Side-chain swaps in a minibinder against a DUF2750 domain-containing protein

An isoleucine flanked by two aspartates marks the binding site on this target, a DUF2750 domain-containing protein from an unclassified Mesobacillus. It leads into an exposed strand with a helix nearby. All structures and outcomes here are a model's predictions, not laboratory measurements.

Target sequence: MNQKEFEAVIRQPAKIRYEYFIKKAADYEEVWGLYHDGWATAKDEMERLLLPLFPNEKFAEAFVKDEWEACTPKRIELEDLLEKWIPGMKADGIKPSNFPADIDSAVVDVDVLQQSLLAELENY

Starting minibinder, 74 residues: MLYVRVVIKGNRPFTEEEWREILRLIRGFRVRPRFSENGNELAFYVDLDDNDERFREFLEELRRLARSLREAGR

Here is the predicted structure of the unmutated complex.
């Protein structure tokens, strides 16, 4: 992915980046989180934990700054996300924060993320 | 059921003038912002369709303001 494409994608609103994220996650069978002595999360205004997820390493690396500067991008296989992470996140009340960039992100219930990924996977 | 979450964070408590500008930008939307205890962060969920042209213009203005707020505390 060249720098021009990178910049064009991160300028899009979160809803558009969510569609990109789903397509890339299904295509490459991976997502990326942030890791520093455990998987990094944020807390929203209702005290819910949010797990940031990215479609590839480069987008995750671009987010590693300020409060996240100690983190390292870490790959999660899509199969593990679907079979292990999503059920665990649902049990623990953790929501995915998909493809945060600049100031916005797409936050969904884990069931919505699962359905989006399964629907996209039908194309492969 | 997709929610857009916006976070604006600065390096110091926002001034009254900065808060006035923030509130001017968000007053046209039905949002319930959360303010950090330090007064240096604003977060909210956007309860509207992301394809709305009004939101797209709003987002670009918010991005410019957020960049200014991040640099003002340096």
């Amino acid at each position: 992915m060249n720098q021009k494409e990178f910049e064009a994608v991160i300028r899009q609103p979160a809803k558009i980046r969510y569609e990109y994220f789903i397509k890339k996650a299904a295509d490459y069978e991976e997502v990326w989180g942030l890791y520093h002595d455990g998987w990094a999360t944020a807390k929203d205004e209702m005290e819910r934990l949010l797990l940031p997820l990215f479609p590839n390493e480069k987008f995750a690396e671009a987010f590693v700054k300020d409060e996240w500067e100690a983190c390292t991008p870490k790959r999660i296989e899509l199969e593990d996300l679907l079979e292990k992470w999503i059920p665990g996140m649902k049990a623990d009340g953790i929501k995915p924060s998909n493809f945060p960039a600049d100031i916005d992100s797409a936050v969904v219930d884990v069931d919505v993320l699962q359905q989006s990924l399964l629907a996209e996977l039908e194309n492969y | 059921m997709l929610y857009v979450r916006v976070v604006i964070k600065g390096n110091r408590p926002f001034t009254e003038e900065e808060w006035r500008e923030i509130l001017r930008l968000i007053r046209g939307f039905r949002v319930r912002p959360r303010f950090s205890e330090n007064g240096n962060e604003l977060a909210f969920y956007v309860d509207l369709d992301d394809n709305d042209e009004r939101f797209r213009e709003f987002l670009e203005e918010l991005r410019r303001l957020a960049r200014s707020l991040r640099e003002a505390g340096r």

The binder's first strand pairs with the target backbone at Ile103, Ser105 and Val107, while its second helix lies over target Pro13 and Ile103. Swapped residues always belong to the binder, and their partners to the target. Each variant is built on the running best, initially the starting design.

The first variant has alanine in place of Arg5 and leucine in place of Arg63. Arg5 lies against Asp44, Leu50 and Val107 and forms a salt bridge with Glu45. Arg63 bridges to Asp102 and Asp104, hydrogen-bonds to the backbone of Arg11 and Gln12, and rests on Ile103. The predicted effect on binding is strongly unfavorable. No reliable pose emerges, plausibly because neither replacement can pair with an acid.

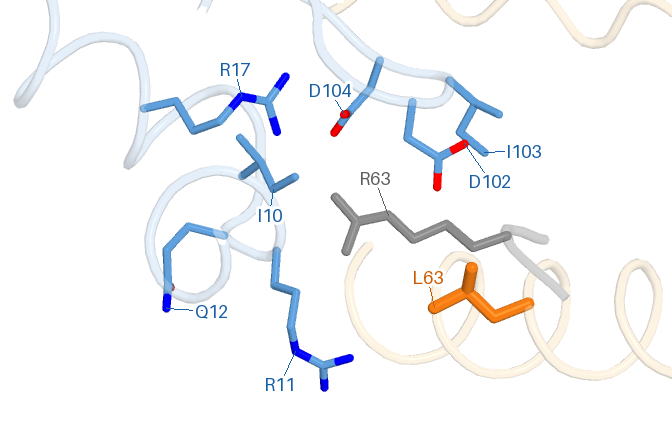
Leucine in place of Arg63, overlaid on the earlier design's pose near target Arg11, Gln12, Asp102 and Asp104, with the old side chain gray, the new one orange and target residues blue. The close-ups each come from a single predicted structure, whose polar contacts are dashed; the text counts only contacts that most of the models share.

Lysine in place of both Arg5 and Arg63 keeps the positive charges facing Glu45, Asp102 and Asp104. Predicted affinity falls steeply. Lys5 retains the salt bridge but loses the packing, Lys63 only rests on Ile103, and binder Leu59 leaves Pro13 and Ile103. Charge alone seems insufficient: arginine's flat guanidinium group offers more surface and more hydrogen bonds.

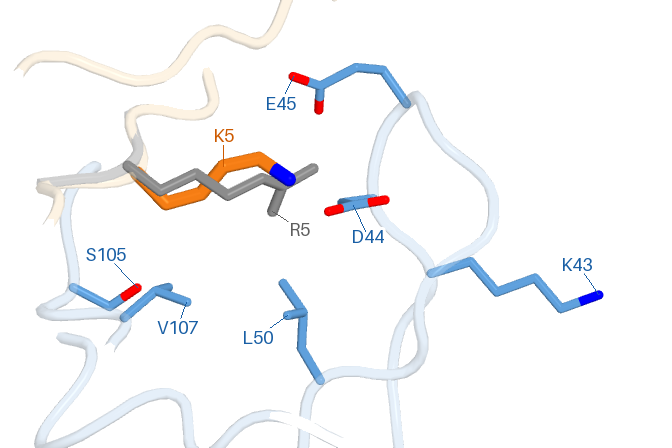
Lysine in place of Arg5, with target Asp44, Glu45, Leu50 and Val107.

Another variant puts tyrosine in place of Arg5, the partner of Glu45, and valine in place of Asn51, which grazes Lys15. Binding would probably be severely compromised. Tyr5 keeps arginine's packing but not its salt bridge, Val51 finds no steady partner, and binder Leu2 and Leu59 lose contacts. Position 5 may need charge and packing together.

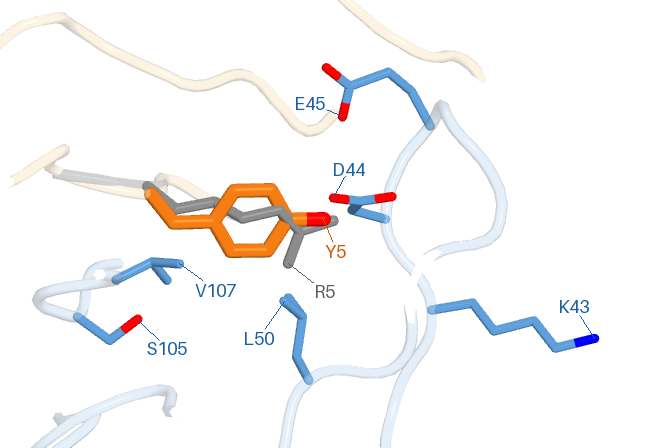
Tyrosine in place of Arg5, with target Asp44, Glu45, Leu50 and Val107.

Arginine in place of Ala43, at the fringe of Glu45, accompanies tyrosine in place of Arg63, which spans both aspartates. This binder is predicted to engage the target far less tightly than the running best does. Arg43 still only skims Glu45. Tyr63 lies on Pro13 and Ile103 and hydrogen-bonds to Asp104, which probably cannot make up for the lost salt bridges and bonds to the target backbone.

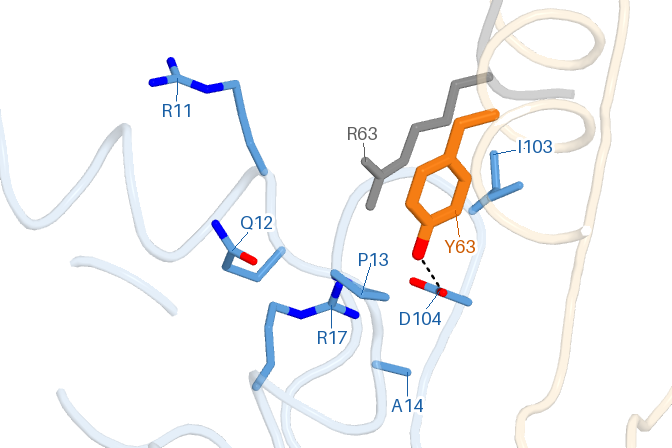
Tyrosine in place of Arg63, with target Pro13, Ile103 and Asp104.

Glutamate in place of Arg5 reverses the charge beside Asp44 and Glu45, while isoleucine in place of Leu59 reshapes a side chain resting on Pro13, Ile103 and Asp104. Set against the running best, predicted binding is much inferior. The model cannot place the binder with confidence. Repulsion between acids is a likely cause, although Ile59 may contribute.

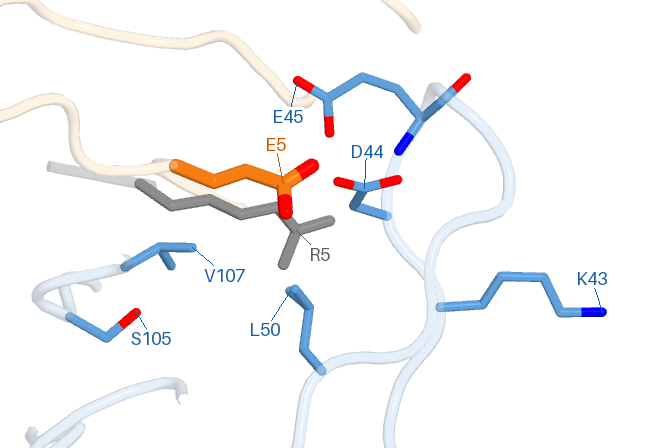
Glutamate in place of Arg5, overlaid on the earlier design's pose near target Asp44, Glu45 and Leu50.

Proline in place of Phe44, a second-strand residue that hardly reaches Glu45, comes with methionine in place of Leu59, over Pro13 and Ile103. According to the prediction, the binder becomes much worse at holding the target. Its position is uncertain. Proline lacks a backbone NH and may disrupt the binder's sheet, so little can be concluded about methionine.

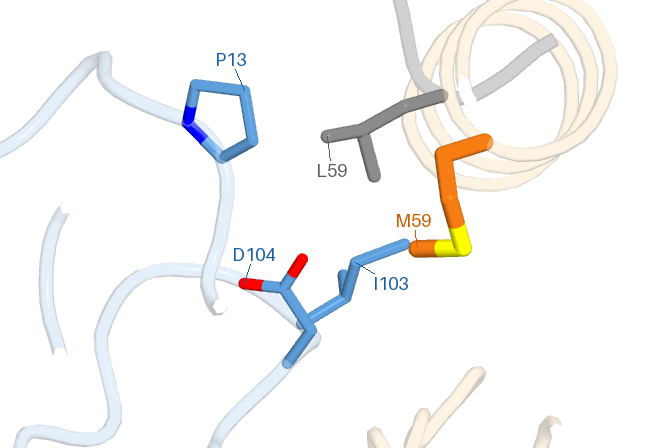
Methionine in place of Leu59, with target Pro13, Ile103 and Asp104.

Arginine in place of Leu62, which brushes Ile103, and leucine in place of Arg63, the aspartates' partner, shift the positive charge one position along the helix. The computed effect on binding is very unfavorable. No dependable pose results. Adjacent helical residues point about a hundred degrees apart, so Arg62 probably cannot reach the same partners.

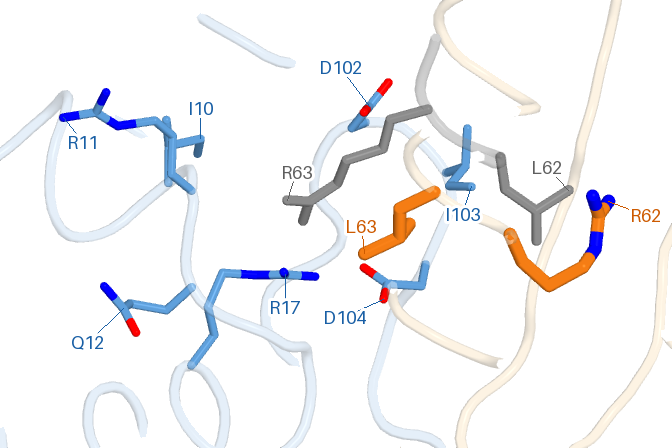
Arginine in place of Leu62 and leucine in place of Arg63, with target Asp102, Ile103 and Asp104.

With arginine in place of Lys9, which forms a salt bridge to Glu67, and glutamate in place of Arg63, between Asp102 and Asp104, predicted affinity falls. Arg9 preserves its bridge and adds packing on Glu67. Glu63 keeps only the Ile103 contact, and binder Leu59 slips off Pro13 and Ile103. An acid among the aspartates is the likelier culprit.

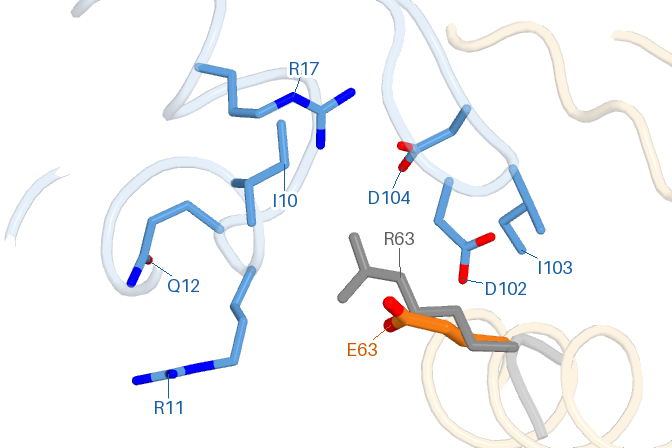
Glutamate in place of Arg63, with target Arg11, Arg17, Asp102, Ile103 and Asp104.

At the amino terminus, serine goes in place of Met1, which lightly touches Val107, Val108 and Val112, and alanine in place of Leu2, which lies on Tyr18, Ala106 and Val108. Binding would probably be improved, and this variant becomes the running best. Ser1 hydrogen-bonds through its backbone to Asp109, Ala2 keeps only Val108, and binder Ile8 reaches Ile103. Smaller side chains may let the strand pairing extend, though neither swap is tested alone.

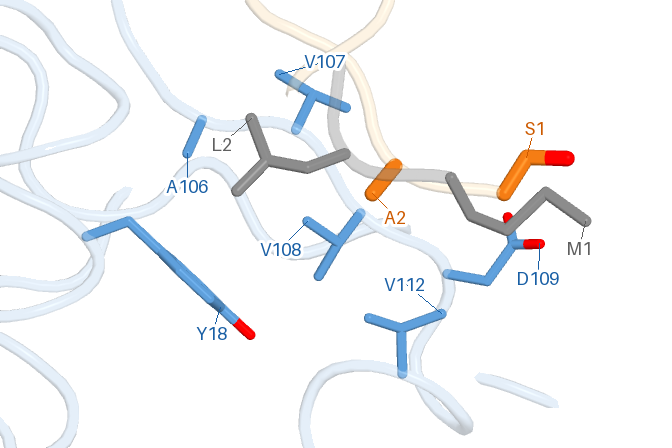
Serine in place of Met1 and alanine in place of Leu2, with target Tyr18, Val108 and Asp109.

Leucine in place of Val4, which sits against Ala14 and Asp104, is combined with glutamate in place of Arg70, now only loosely near Asp102 and Ile103. The binder is expected to engage the target far less tightly than the running best does. The model settles on no trustworthy pose. Leucine may crowd the paired strands, or glutamate may repel Asp102.

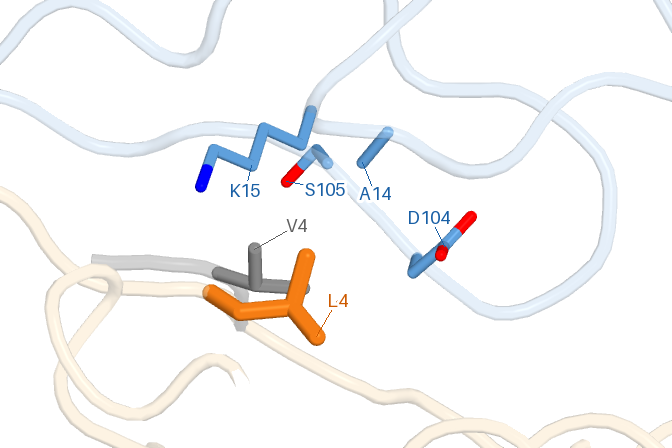
Leucine in place of Val4, with target Ala14, Lys15, Asp104 and Ser105.

The next variant has leucine in place of Val7, whose backbone bonds to Ile103, and glycine in place of Ala43, just within reach of Glu45. Its predicted binding is inferior to that of the running best. The contacts are unchanged and do not explain the result, although glycine often destabilizes a strand.

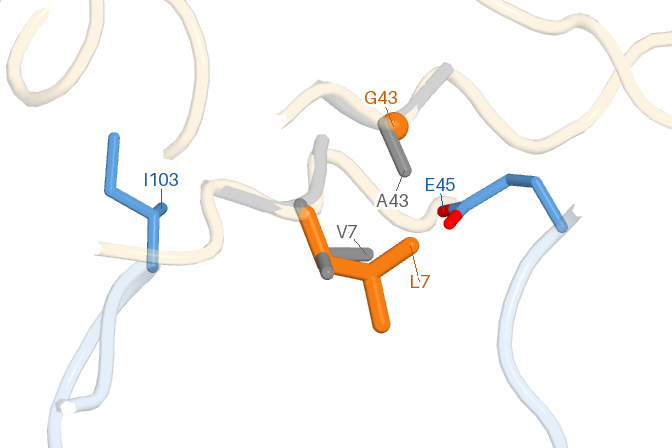
Leucine in place of Val7 and glycine in place of Ala43, with target Ile103 and Glu45.

Valine in place of Ser1, bonded to Asp109, is paired with lysine in place of Leu62, at the margin of Ile103. The prediction makes this binder far worse at holding the target. Val1 keeps the backbone bonds and Lys62 leans on Ile103, while binder Ile8 loses that contact. These shifts explain little; a charge at position 62 may disturb the binder's own core.

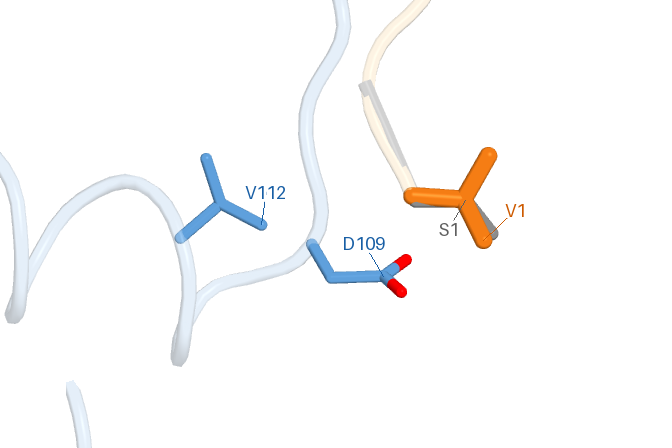
Valine in place of Ser1, with target Asp109 and Val112.

Isoleucine goes in place of Leu48, a loop residue against Lys15, and proline in place of Ala66, which has faint contact with Ile103. The predicted effect on binding is unfavorable. Ile48 still meets Lys15, but Pro66 has no lasting partner, and binder Arg63 loses its bonds to the Arg11 and Gln12 backbone. Proline may distort the helix that positions this arginine.

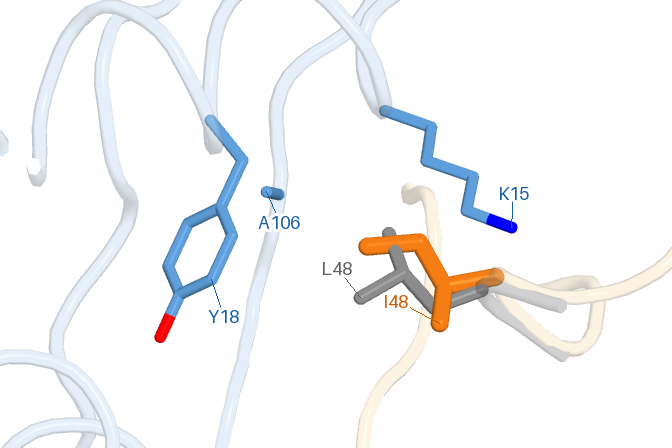
Isoleucine in place of Leu48, with target Lys15, Tyr18 and Ala106.

The binder is next modified through phenylalanine in place of Leu48 and valine in place of Asn51, both of which lie against Lys15 in the running best. Predicted affinity rises sharply, and these swaps are carried forward along with Ser1 and Ala2. Phe48 spreads across Lys15, Tyr18 and Ala106 and makes a backbone hydrogen bond to Lys15, whose side chain is also near binder Val51 and Val4. Binder Asp49 loses a salt bridge to Lys15. Covering this partly nonpolar patch, including surface that binder Leu2 once touched, probably outweighs that loss, but the credit belongs to the pair.

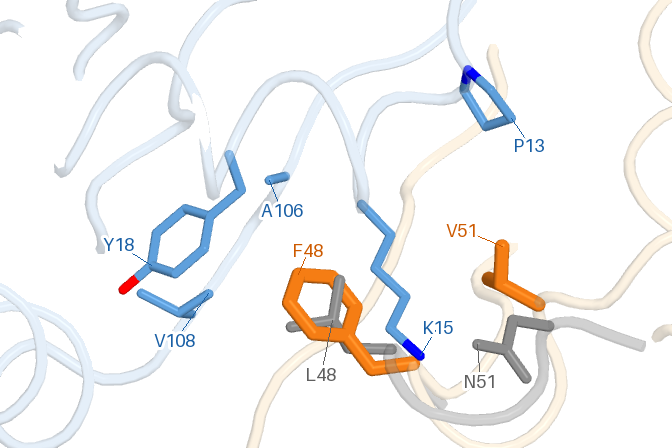
Phenylalanine in place of Leu48 and valine in place of Asn51, with target Lys15, Tyr18 and Ala106.

Leucine in place of Val7, paired with Ile103, and arginine in place of Lys9, bridged to Glu67, now appear together. Binding would probably be about the same, and the running best stands. Both interactions persist, and binder Ile8 regains Ile103. This tolerance suggests that Glu63 and Gly43 account for the earlier losses involving these swaps, although the background differs.

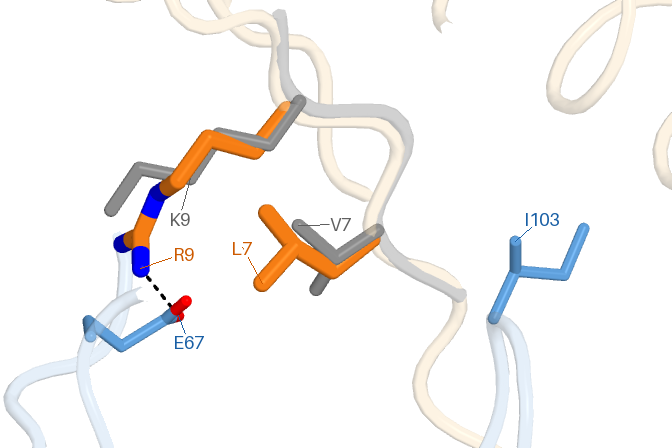
Leucine in place of Val7 and arginine in place of Lys9, with target Ile103 and Glu67.

Proline in place of Phe48, which covers Lys15, Tyr18 and Ala106, comes with histidine in place of Val51, beside Lys15. This binder is modelled as engaging the target much less tightly than the running best does. Both new residues touch Lys15, but position 48 loses Tyr18, Ala106 and its backbone hydrogen bond, and binder Val4 leaves Lys15. Proline is probably too small and constrained to span the patch.

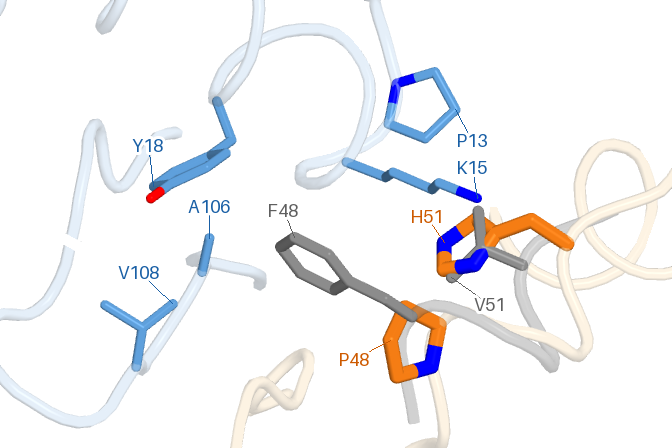
Proline in place of Phe48 and histidine in place of Val51, with target Lys15, Tyr18 and Ala106.

Arginine in place of Glu41, near the like-charged Glu45, accompanies valine in place of Leu59, on Pro13, Ile103 and Asp104. Against the running best, computed binding is inferior. Arg41 forms no salt bridge, and Val59 loses Pro13 and only grazes the other two. Binder Tyr3 gains contacts, but Val4 loses some and Tyr45 shifts its hydrogen bond. Valine is probably too short here and less suited to a helix.

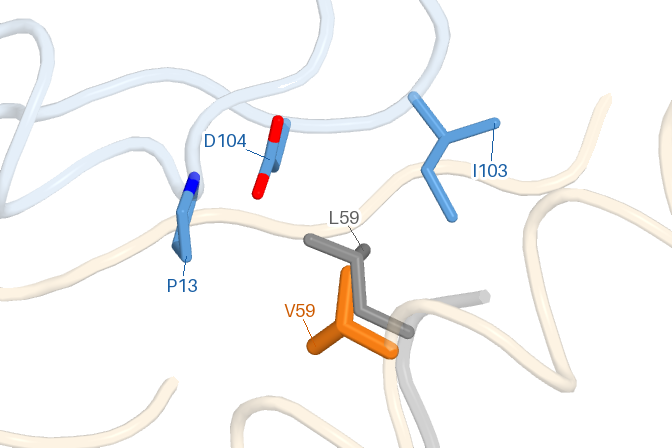
Valine in place of Leu59, with target Pro13, Ile103 and Asp104.

The overall best design carries Ser1, Ala2, Phe48 and Val51. Its interface is modelled with confidence, and it is predicted to bind far better than the starting design.

Final sequence: SAYVRVVIKGNRPFTEEEWREILRLIRGFRVRPRFSENGNELAFYVDFDDVDERFREFLEELRRLARSLREAGR

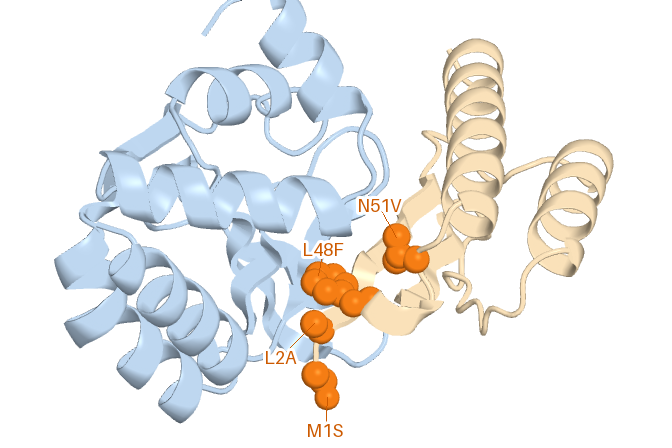
The final complex, with the target pale blue, the binder pale orange and side chains that differ from the start as orange spheres.

The predictions favor a binder strand that pairs with the target backbone from Ile103 to Asp109, beginning with small residues and keeping valine at position 4. They favor arginine at position 5, combining a salt bridge to target Glu45 with packing on Leu50 and Val107, and at position 63, linking target Asp102 and Asp104 to the backbone of Arg11 and Gln12. Leucine suits position 59 over target Pro13 and Ile103, and phenylalanine at 48 with valine at 51 suits the target patch of Lys15, Tyr18 and Ala106. Either lysine or arginine at position 9 can meet target Glu67, and position 7 appears to accept valine or leucine.

Because every variant carries two swaps, these assignments remain inferences. The predictions disfavor replacing Arg5 or Arg63, even with lysine, placing acids beside the target's acidic groups, putting a positive charge at position 62, and introducing proline or glycine into the second strand or proline into the contacting loop or helix.